# Nanobody variants against a Moritella TetR regulator

The target is a TetR-family transcriptional regulator from Moritella, or possibly one domain of it. Its site is a mostly helical surface of nonpolar and charged residues.

Target sequence: MPRPKQNEHTREALIEVGIKHISQHGYHGTGIKQILDELKVPKGSFYNYFNSKEAFVAELIEADMHAQAKQMQPLLDNANLNPIEKLRALFEKQRQKYSEQQGKQGCLVASVANDIGNSSELCQQAMQRSVKALNTLLSGLISDAQAQQLIRTDLPAKQLATLMWTAWEGSLIEMKIAGNTDNLTQITDFIFDDILKAS

Starting nanobody: QVQLQESGGGLVQPGGSLRLSCAASGGTFVLAALSWVRQAPGEGREWVSSISLVVDRTFYADSVKGRFTIARDNVKNTLYLLMDSLKSDDTAVYYCAKGVEVEKPEEFDHWGQGTQVTVSS

In silico complex, binder last:
């Protein structure tokens, strides 16, 4: 992150509200004016903080991943948890977040990807970095679990990590359709208790 | 337990170069920011450079920008600081540190023991 500027509180507030709006309404469904009005920030001042809507959203993606990393790191550093226990705890923490939001806010990256895909280089690169970091984390924990014989060892860790990530993202889509978070526990239980189970 | 171990310090003439290494182990680093922080004798800790592993971006203090390069080897899980055009002002103990934040040493949660860099006459 760059060194803080004098108006860092306002900048942070714009990012926080931006993540909420885009996670709920998507890139196209979110206007910069709506965010400024909610925070009572002058309409002409947005470009004092950000060069464009694209640059703003790219920063939202990075800030969201950074916030998630901050919440995940204590679990990842917990020496009392084995790799599968860490994985379950990470998904449970995510489930709790979506439940507190009543299933109304989806994954920020998925919301942006669905609306603009690869039509913005800035947003695409930010999304790719975030997904790569998460896939690397999941693959590493699965590989560690396989080395400890805690789960099946007949499939590559990277393939299992990809399955977990895509199934989780699909469950978030189902969550938004259903209007509740009941399916999030169902998919994670199926993955951990059946799909990953050692034979 | 997270372990950070620096190496590569030494005595070098002004204008010279050094490469510092930090071996990281005992934890999960893919979501972490890794940083170099230095402390000259009788002075406080000064943030030097960070790499955010979450977003794969590098950050530099103004005092070292253009002269120092931070890099990571994902296979070896090793952090590097390539220091070029060294000045006497760069003399310090250089620490490797782990945290989620960048630029804010007070928020780093794991520290190495440090390696001495002396730019001297």
């Amino acid at each position: 992150m760059p060194r803080p500027k004098q108006n860092e509180h306002t900048r942070e507030a714009l990012i926080e509200v931006g993540i909420k709006h885009i996670s709920q309404h998507g890139y196209h469904g979110t206007g910069i004016k709506q965010i400024l009005d909610e925070l009572k920030v002058p309409k002409g001042s947005f470009y004092n903080y950000f060069n464009s809507k694209e640059a703003f959203v790219a920063e939202l993606i990075e800030a969201d991943m950074h916030a998630q990393a901050k919440q995940m790191q204590p679990l990842l550093d917990n020496a009392n948890l084995n790799p599968i226990e860490k994985l379950r705890a990470l998904f449970e923490k995510q489930r709790q977040k979506y439940s507190e939001q009543q299933g109304k806010q989806g994954c920020l990256v998925a919301s942006v990807a669905n609306d603009i895909g690869n039509s913005s280089e800035l947003c695409q690169q930010a999304m790719q970095r975030s997904v790569k970091a998460l896939n690397t984390l999941l693959s590493g924990l699965i590989s560690d679990a396989q080395a400890q014989q805690l789960i099946r060892t007949d499939l590559p860790a990277k393939q299992l990590a990809t399955l977990m990530w895509t199934a989780w993202e699909g469950s978030l889509i189902e969550m938004k359709i259903a209007g509740n978070t009941d399916n999030l526990t169902q998919i994670t239980d199926f993955i951990f208790d059946d799909i990953l189970k050692a034979s | 337990q997270v372990q950070l171990q620096e190496s590569g310090g030494g005595l070098v003439q002004p204008g010279g170069s050094l490469r510092l290494s930090c071996a990281a182990s005992g934890g999960t680093f893919v979501l972490a920011a890794l940083s170099w922080v230095r402390q000259a004798p009788g002075e406080g800790r000064e943030w030097v450079s960070s790499i955010s592993l979450v977003v794969d971006r590098t950050f530099y203090a103004d005092s070292v920008k253009g002269r120092f390069t931070i890099a990571r080897d994902n296979v070896k899980n090793t952090l590097y600081l390539l220091m070029d055009s060294l000045k006497s002002d760069d003399t310090a103990v250089y620490y490797c540190a782990k945290g989620v934040e960048v630029e804010k040493p007070e928020e780093f949660d794991h520290w190495g023991q440090g390696t001495q860099v002396t730019v001297s006459s």

Nothing here is measured in an experiment: structures and binding outcomes alike are computed. Each variant is compared with the baseline, the best design so far. Replacements are always in the binder, and numbering runs sequentially along each chain, not by an antibody scheme.

## Val100Leu

Problem: Val100 in CDR3 has no assignable contacts, because the starting pose is uncertain. Is the Val100Leu variant a stronger binder than the baseline?

Solution: No, it is predicted to be weaker. Its pose is also uncertain, so contacts cannot explain why.

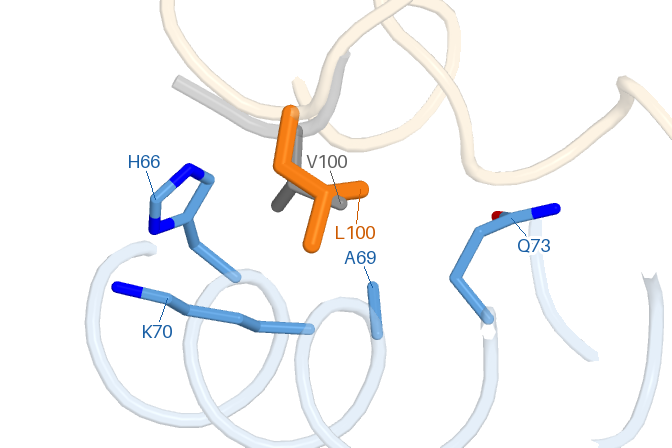
Val100Leu (old side chain gray, new orange) with target His66, Ala69, Lys70 and Gln73 (blue). Only one of the repeated predictions is pictured each time, with dashes for its possible hydrogen bonds; the text follows the consensus of the predictions, so the two can differ.

## Val30Gly

Problem: The partners of Val30 in CDR1 are likewise unknown. What's the binding verdict on Val30Gly?

Solution: Indifferent: no real change is predicted. The binder still has no reliable placement, and valine stays.

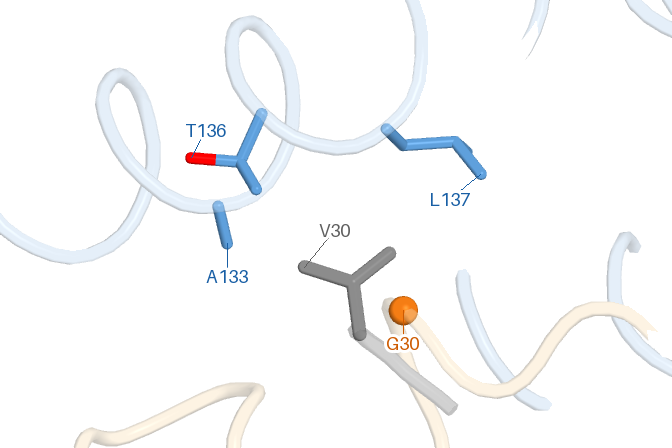
Val30Gly with target Ala133, Thr136 and Leu137.

## Thr28Asn

Problem: Thr28 sits in the same unplaced CDR1. How does Thr28Asn affect recognition of the target?

Solution: Predicted recognition improves greatly, and this becomes the baseline. In a now credible pose, Asn28 rests against target Leu76 and makes a backbone hydrogen bond with Asp77. Asparagine may allow a loop shape that branched threonine disfavors.

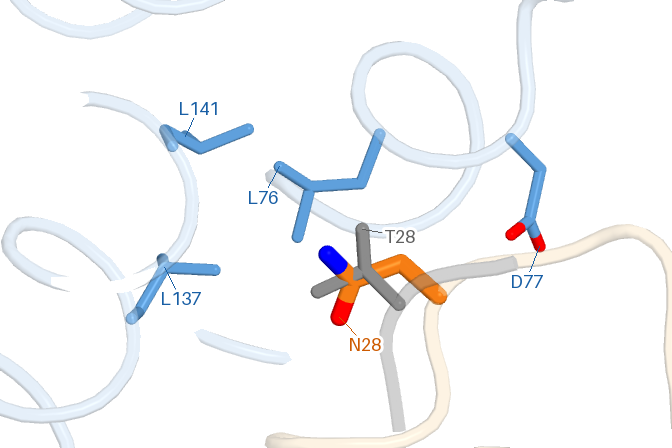
Thr28Asn with target Leu76 and Asp77.

## Arg57Tyr

Problem: Arg57 in CDR2 forms a salt bridge with target Glu62. Is Arg57Tyr worth keeping?

Solution: No, predicted binding declines sharply, and the pose becomes uncertain. Neutral tyrosine cannot supply the charge pair, which probably helps orient the binder.

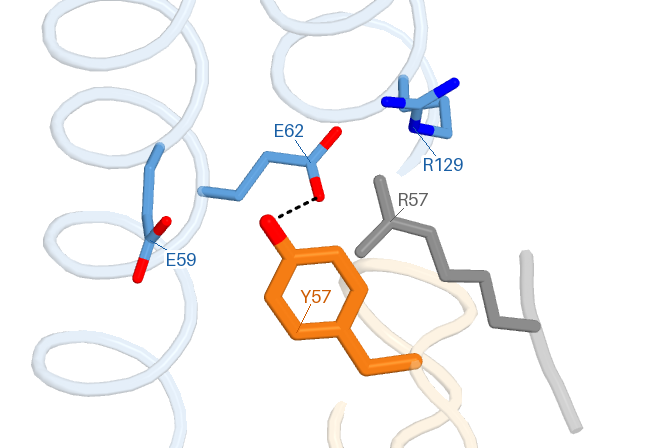
Arg57Tyr with target Glu59, Glu62 and Arg129.

## Lys98Thr

Problem: Lys98 in CDR3 forms a salt bridge with target Asp77. Does Lys98Thr weaken or strengthen binding?

Solution: It greatly weakens modelled binding. Thr98 finds no lasting partner, and binder Asn28 loses its bond to Asp77. New packing of binder Leu31 and Asp56 against target Met72 and Arg129, respectively, does not compensate. The long, positive lysine seems to secure this end of the interface.

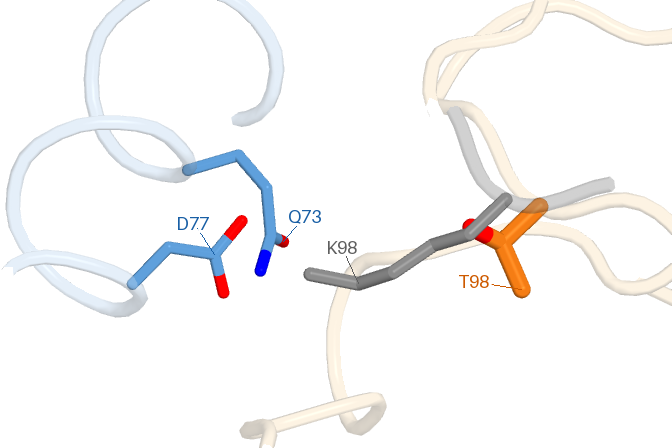
Lys98Thr with target Gln73 and Asp77.

## Val55Tyr

Problem: Val55 in CDR2 lies against target Glu62. What's the binding outcome of Val55Tyr?

Solution: A predicted improvement, which is carried forward. Tyr55 hydrogen-bonds to target His66, and binder Leu31 settles against target Met72. The bond, the larger ring or the neighboring packing could each contribute.

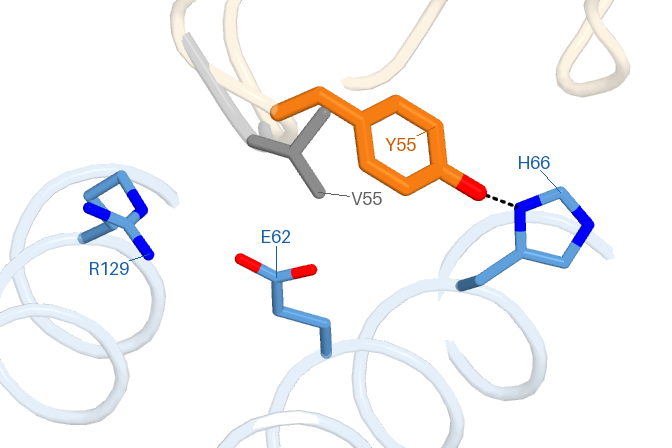
Val55Tyr with target Glu62, His66 and Arg129.

## Pro105Ile

Problem: Pro105 in CDR3 has no persistent target contact. Is the Pro105Ile variant a stronger binder than the baseline?

Solution: No, it is predicted to be equivalent, so proline stays. Isoleucine finds no partner either. Binder Tyr55 loses its bond to target His66, suggesting that this bond matters little.

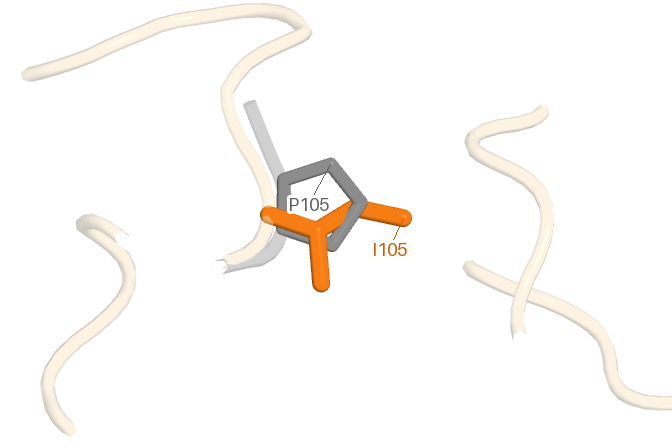
Pro105Ile, with no target residue near enough to draw.

## Glu101Asp

Problem: Glu101 in CDR3 hydrogen-bonds to target His66 and forms a salt bridge with Lys70. What's the verdict on Glu101Asp?

Solution: Indifferent: computed binding holds steady, and glutamate stays. Aspartate keeps both contacts, so charge probably counts for more than length here.

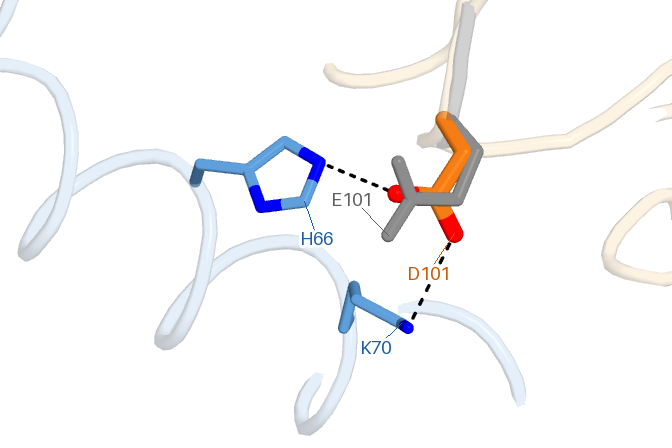
Glu101Asp with target His66 and Lys70.

## Val30Phe

Problem: Val30 now nestles against target Thr136 and Leu137. What does Val30Phe do to recognition?

Solution: Predicted recognition suffers badly. Phenylalanine keeps both partners and reaches target Gly140, while binder Asp56 gains a salt bridge with target Lys132. These contacts do not explain the loss, though the ring may be too bulky to fit comfortably.

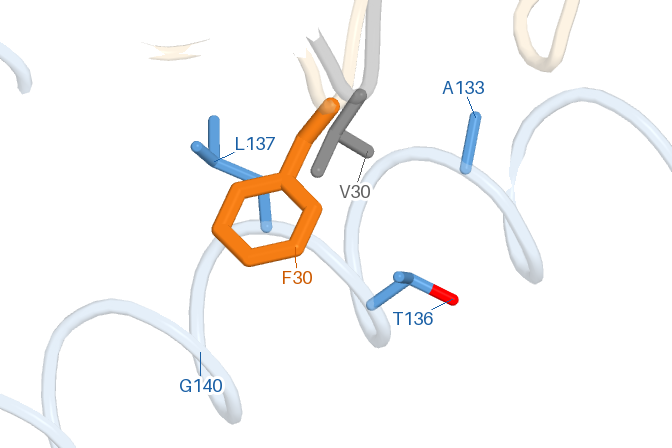
Val30Phe with target Thr136, Leu137 and Gly140.

## Asn28Thr

Problem: Asn28 touches target Leu76 and makes backbone hydrogen bonds with Gln73 and Asp77. Is Asn28Thr worth adopting?

Solution: No, predicted binding declines. Threonine retains only Leu76, and binder Val2 parts from target Asp77. Binder Tyr55 also trades target His66 for Met65 and Arg129. The lost backbone bonds support the idea that asparagine shapes CDR1.

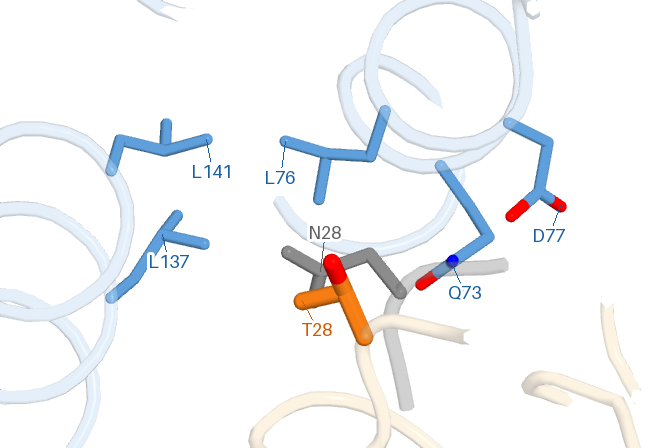
Asn28Thr with target Gln73, Leu76 and Asp77.

## Glu107Asp

Problem: Glu107 in CDR3 forms a salt bridge with target Lys70. Does Glu107Asp weaken or strengthen binding?

Solution: Neither; predicted binding is steady, and glutamate stays. The shorter acid loses Lys70, perhaps tolerably because binder Glu101 also pairs with it. The bridge from binder Arg57 to target Glu62 disappears too, so that bridge alone may not explain arginine's value.

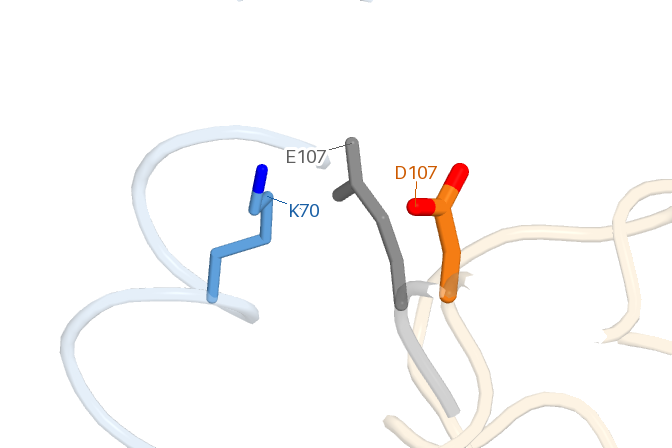
Glu107Asp with target Lys70.

## Ala32Tyr

Problem: Ala32 in CDR1 just grazes target Gln73. What's the binding outcome of Ala32Tyr?

Solution: A large predicted reduction. The binder can no longer be placed reliably, probably because there is too little room for a ring.

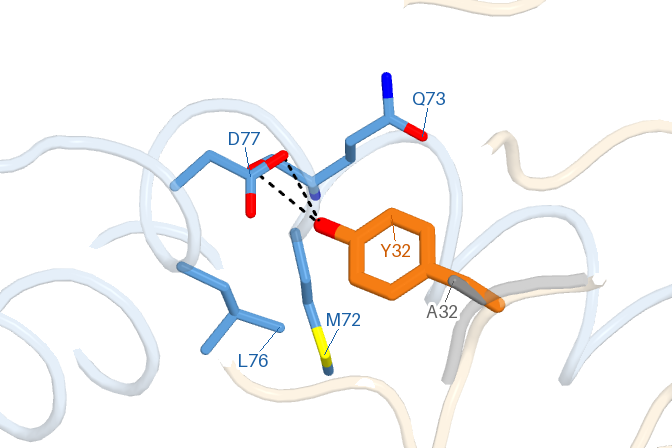
Ala32Tyr with target Met72, Gln73, Leu76 and Asp77.

## Asp56Phe

Problem: Asp56 in CDR2 only brushes target Arg129. Is the Asp56Phe variant a stronger binder?

Solution: No, it is modelled as equivalent, and aspartate stays. The ring apparently finds no surface to settle on. Binder Tyr55 again loses its bond to target His66 without evident cost.

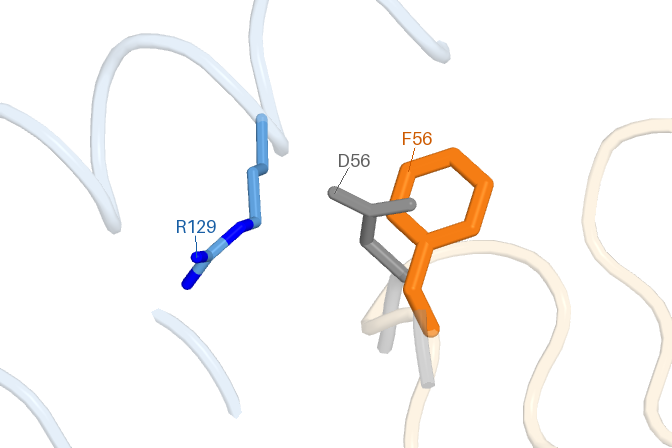
Asp56Phe with target Arg129.

## Val54Met

Problem: Val54 in CDR2 makes glancing contact with target Met65, Arg129 and Ala133. What's the verdict on Val54Met?

Solution: Favorable: binding is predicted to be stronger, and Met54 joins the baseline. It packs against target Met65 and Ala69. Its longer, flexible side chain likely covers nonpolar surface that valine scarcely reaches.

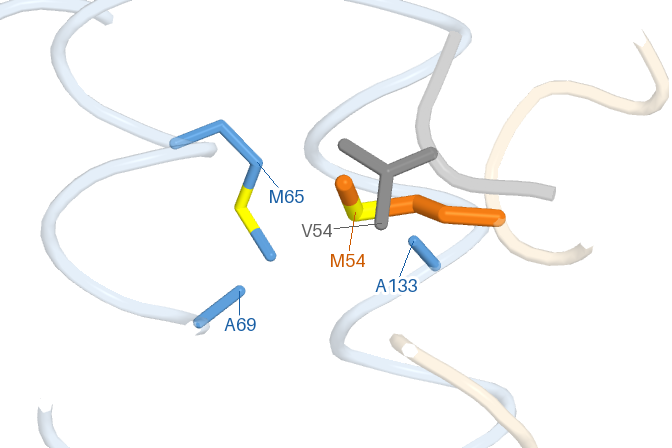
Val54Met with target Met65, Ala69 and Ala133.

## Ser52Asp

Problem: Ser52 in CDR2 has no regular partner on the target. How does Ser52Asp affect recognition?

Solution: Predicted recognition looks essentially the same, so serine stays. Aspartate brings negative charge near target Glu62, and binder Glu101 loses its bond to target His66, but neither change appears costly.

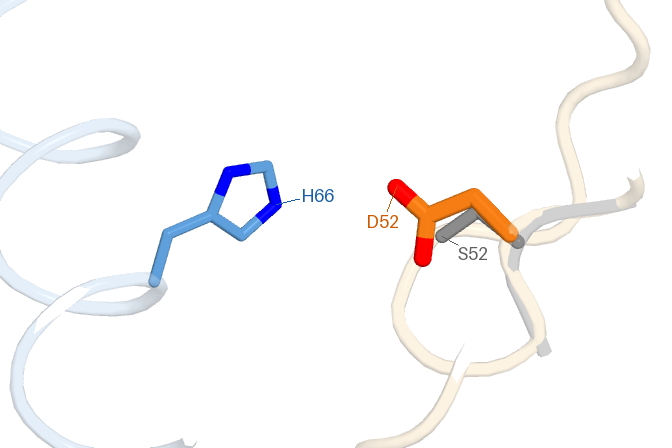
Ser52Asp with target His66.

## Tyr55Phe

Problem: In the current baseline, Tyr55 only skims target Glu62 and Arg129. Is Tyr55Phe worth keeping?

Solution: Not especially; computed binding barely changes, and tyrosine stays. Phenylalanine lies against target Glu62, Met65 and His66, while binder Glu101 loses its His66 bond. Tyrosine's hydroxyl appears dispensable.

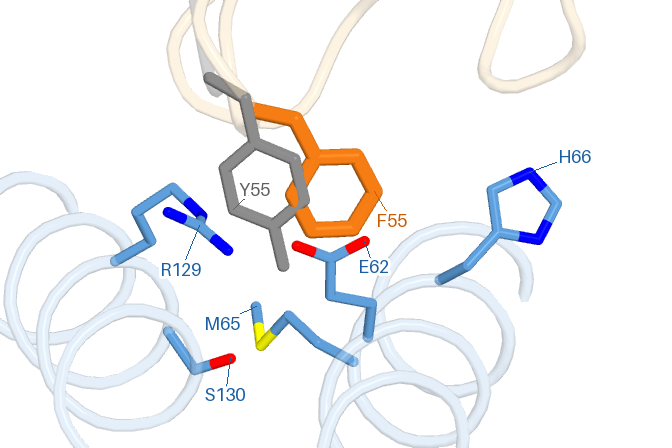
Tyr55Phe with target Glu62, Met65 and His66.

## Thr58Ile

Problem: Thr58 in CDR2 makes no sustained target contact. Does Thr58Ile weaken or strengthen binding?

Solution: Neither, by prediction, so threonine stays. Isoleucine does not engage the target either, presumably because the position lies outside the interface.

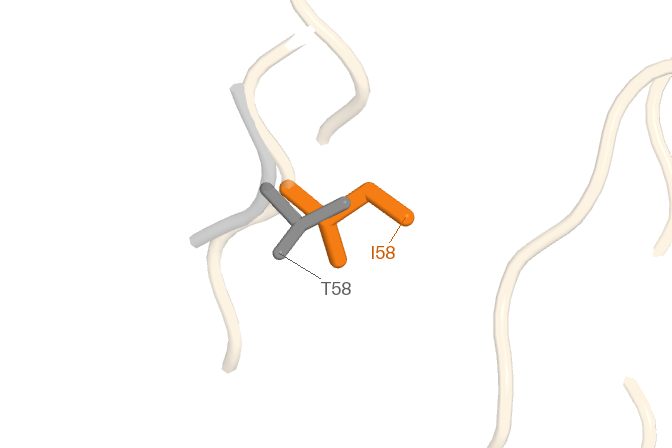
Thr58Ile, with no target residue near enough to draw.

## Tyr55Asn

Problem: Tyr55 remains in light contact with target Glu62 and Arg129. What's the binding outcome of Tyr55Asn?

Solution: A predicted reduction. Asparagine merely grazes Arg129, and binder Arg57 loses both its Glu62 bridge and its proximity to the like-charged Arg129. Since phenylalanine matches tyrosine while valine and asparagine fall short, an aromatic ring is probably what helps.

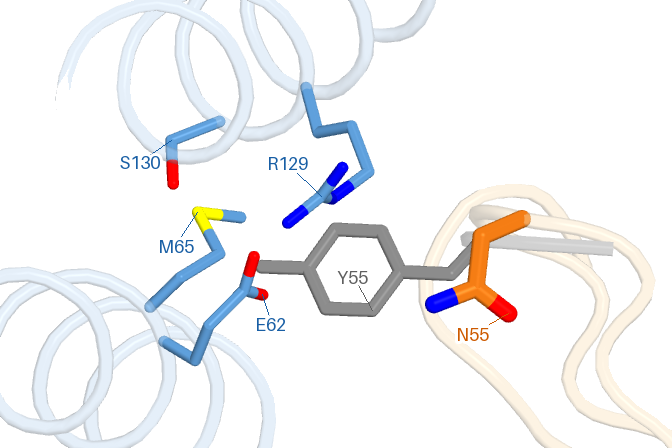
Tyr55Asn with target Glu62, Met65 and Arg129.

## Thr28Asn, Val54Met and Val55Tyr together

The best design carries these three replacements and is predicted to bind far better than the start, with a confidently modelled interface.

Final sequence: QVQLQESGGGLVQPGGSLRLSCAASGGNFVLAALSWVRQAPGEGREWVSSISLMYDRTFYADSVKGRFTIARDNVKNTLYLLMDSLKSDDTAVYYCAKGVEVEKPEEFDHWGQGTQVTVSS

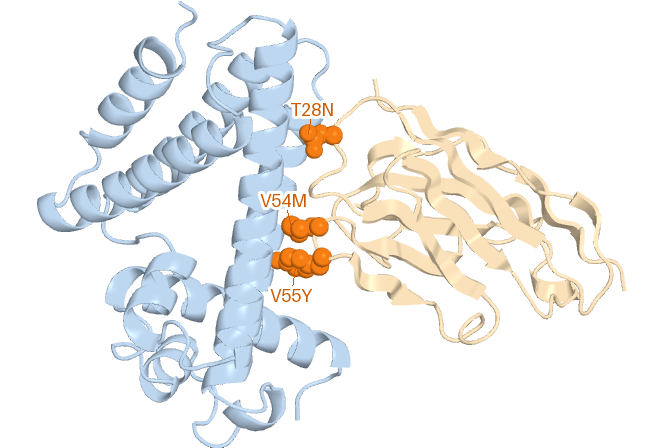
The final complex, with the target pale blue, the binder pale orange and the side chains that differ from the start as orange spheres.

## What this target wants from a binder

The predictions favor a nonpolar center. Binder Leu31, never varied here, lies across target Met65, Ala69, Met72, Ala133 and Leu137. A long, flexible Met54 and a compact Val30 share that patch, while Val100 rests along target His66, Ala69, Lys70 and Gln73.

Around the center, they favor complementary charges: Lys98 for target Asp77, Arg57 near target Glu62, and an acid of either length at 101 for target Lys70. The bridge from binder Glu107 seems less important. They also favor asparagine at binder position 28, with its backbone hydrogen bonds, and an aromatic ring at 55.

They argue against large rings at binder positions 30 and 32, tyrosine at 57, threonine at 28 or 98, and valine or asparagine at 55. Leucine at 100 is also disfavored, although it is tested only while the pose is uncertain. The replacements at 52, 56, 58 and 105, which have little contact with the target, bring no predicted gain.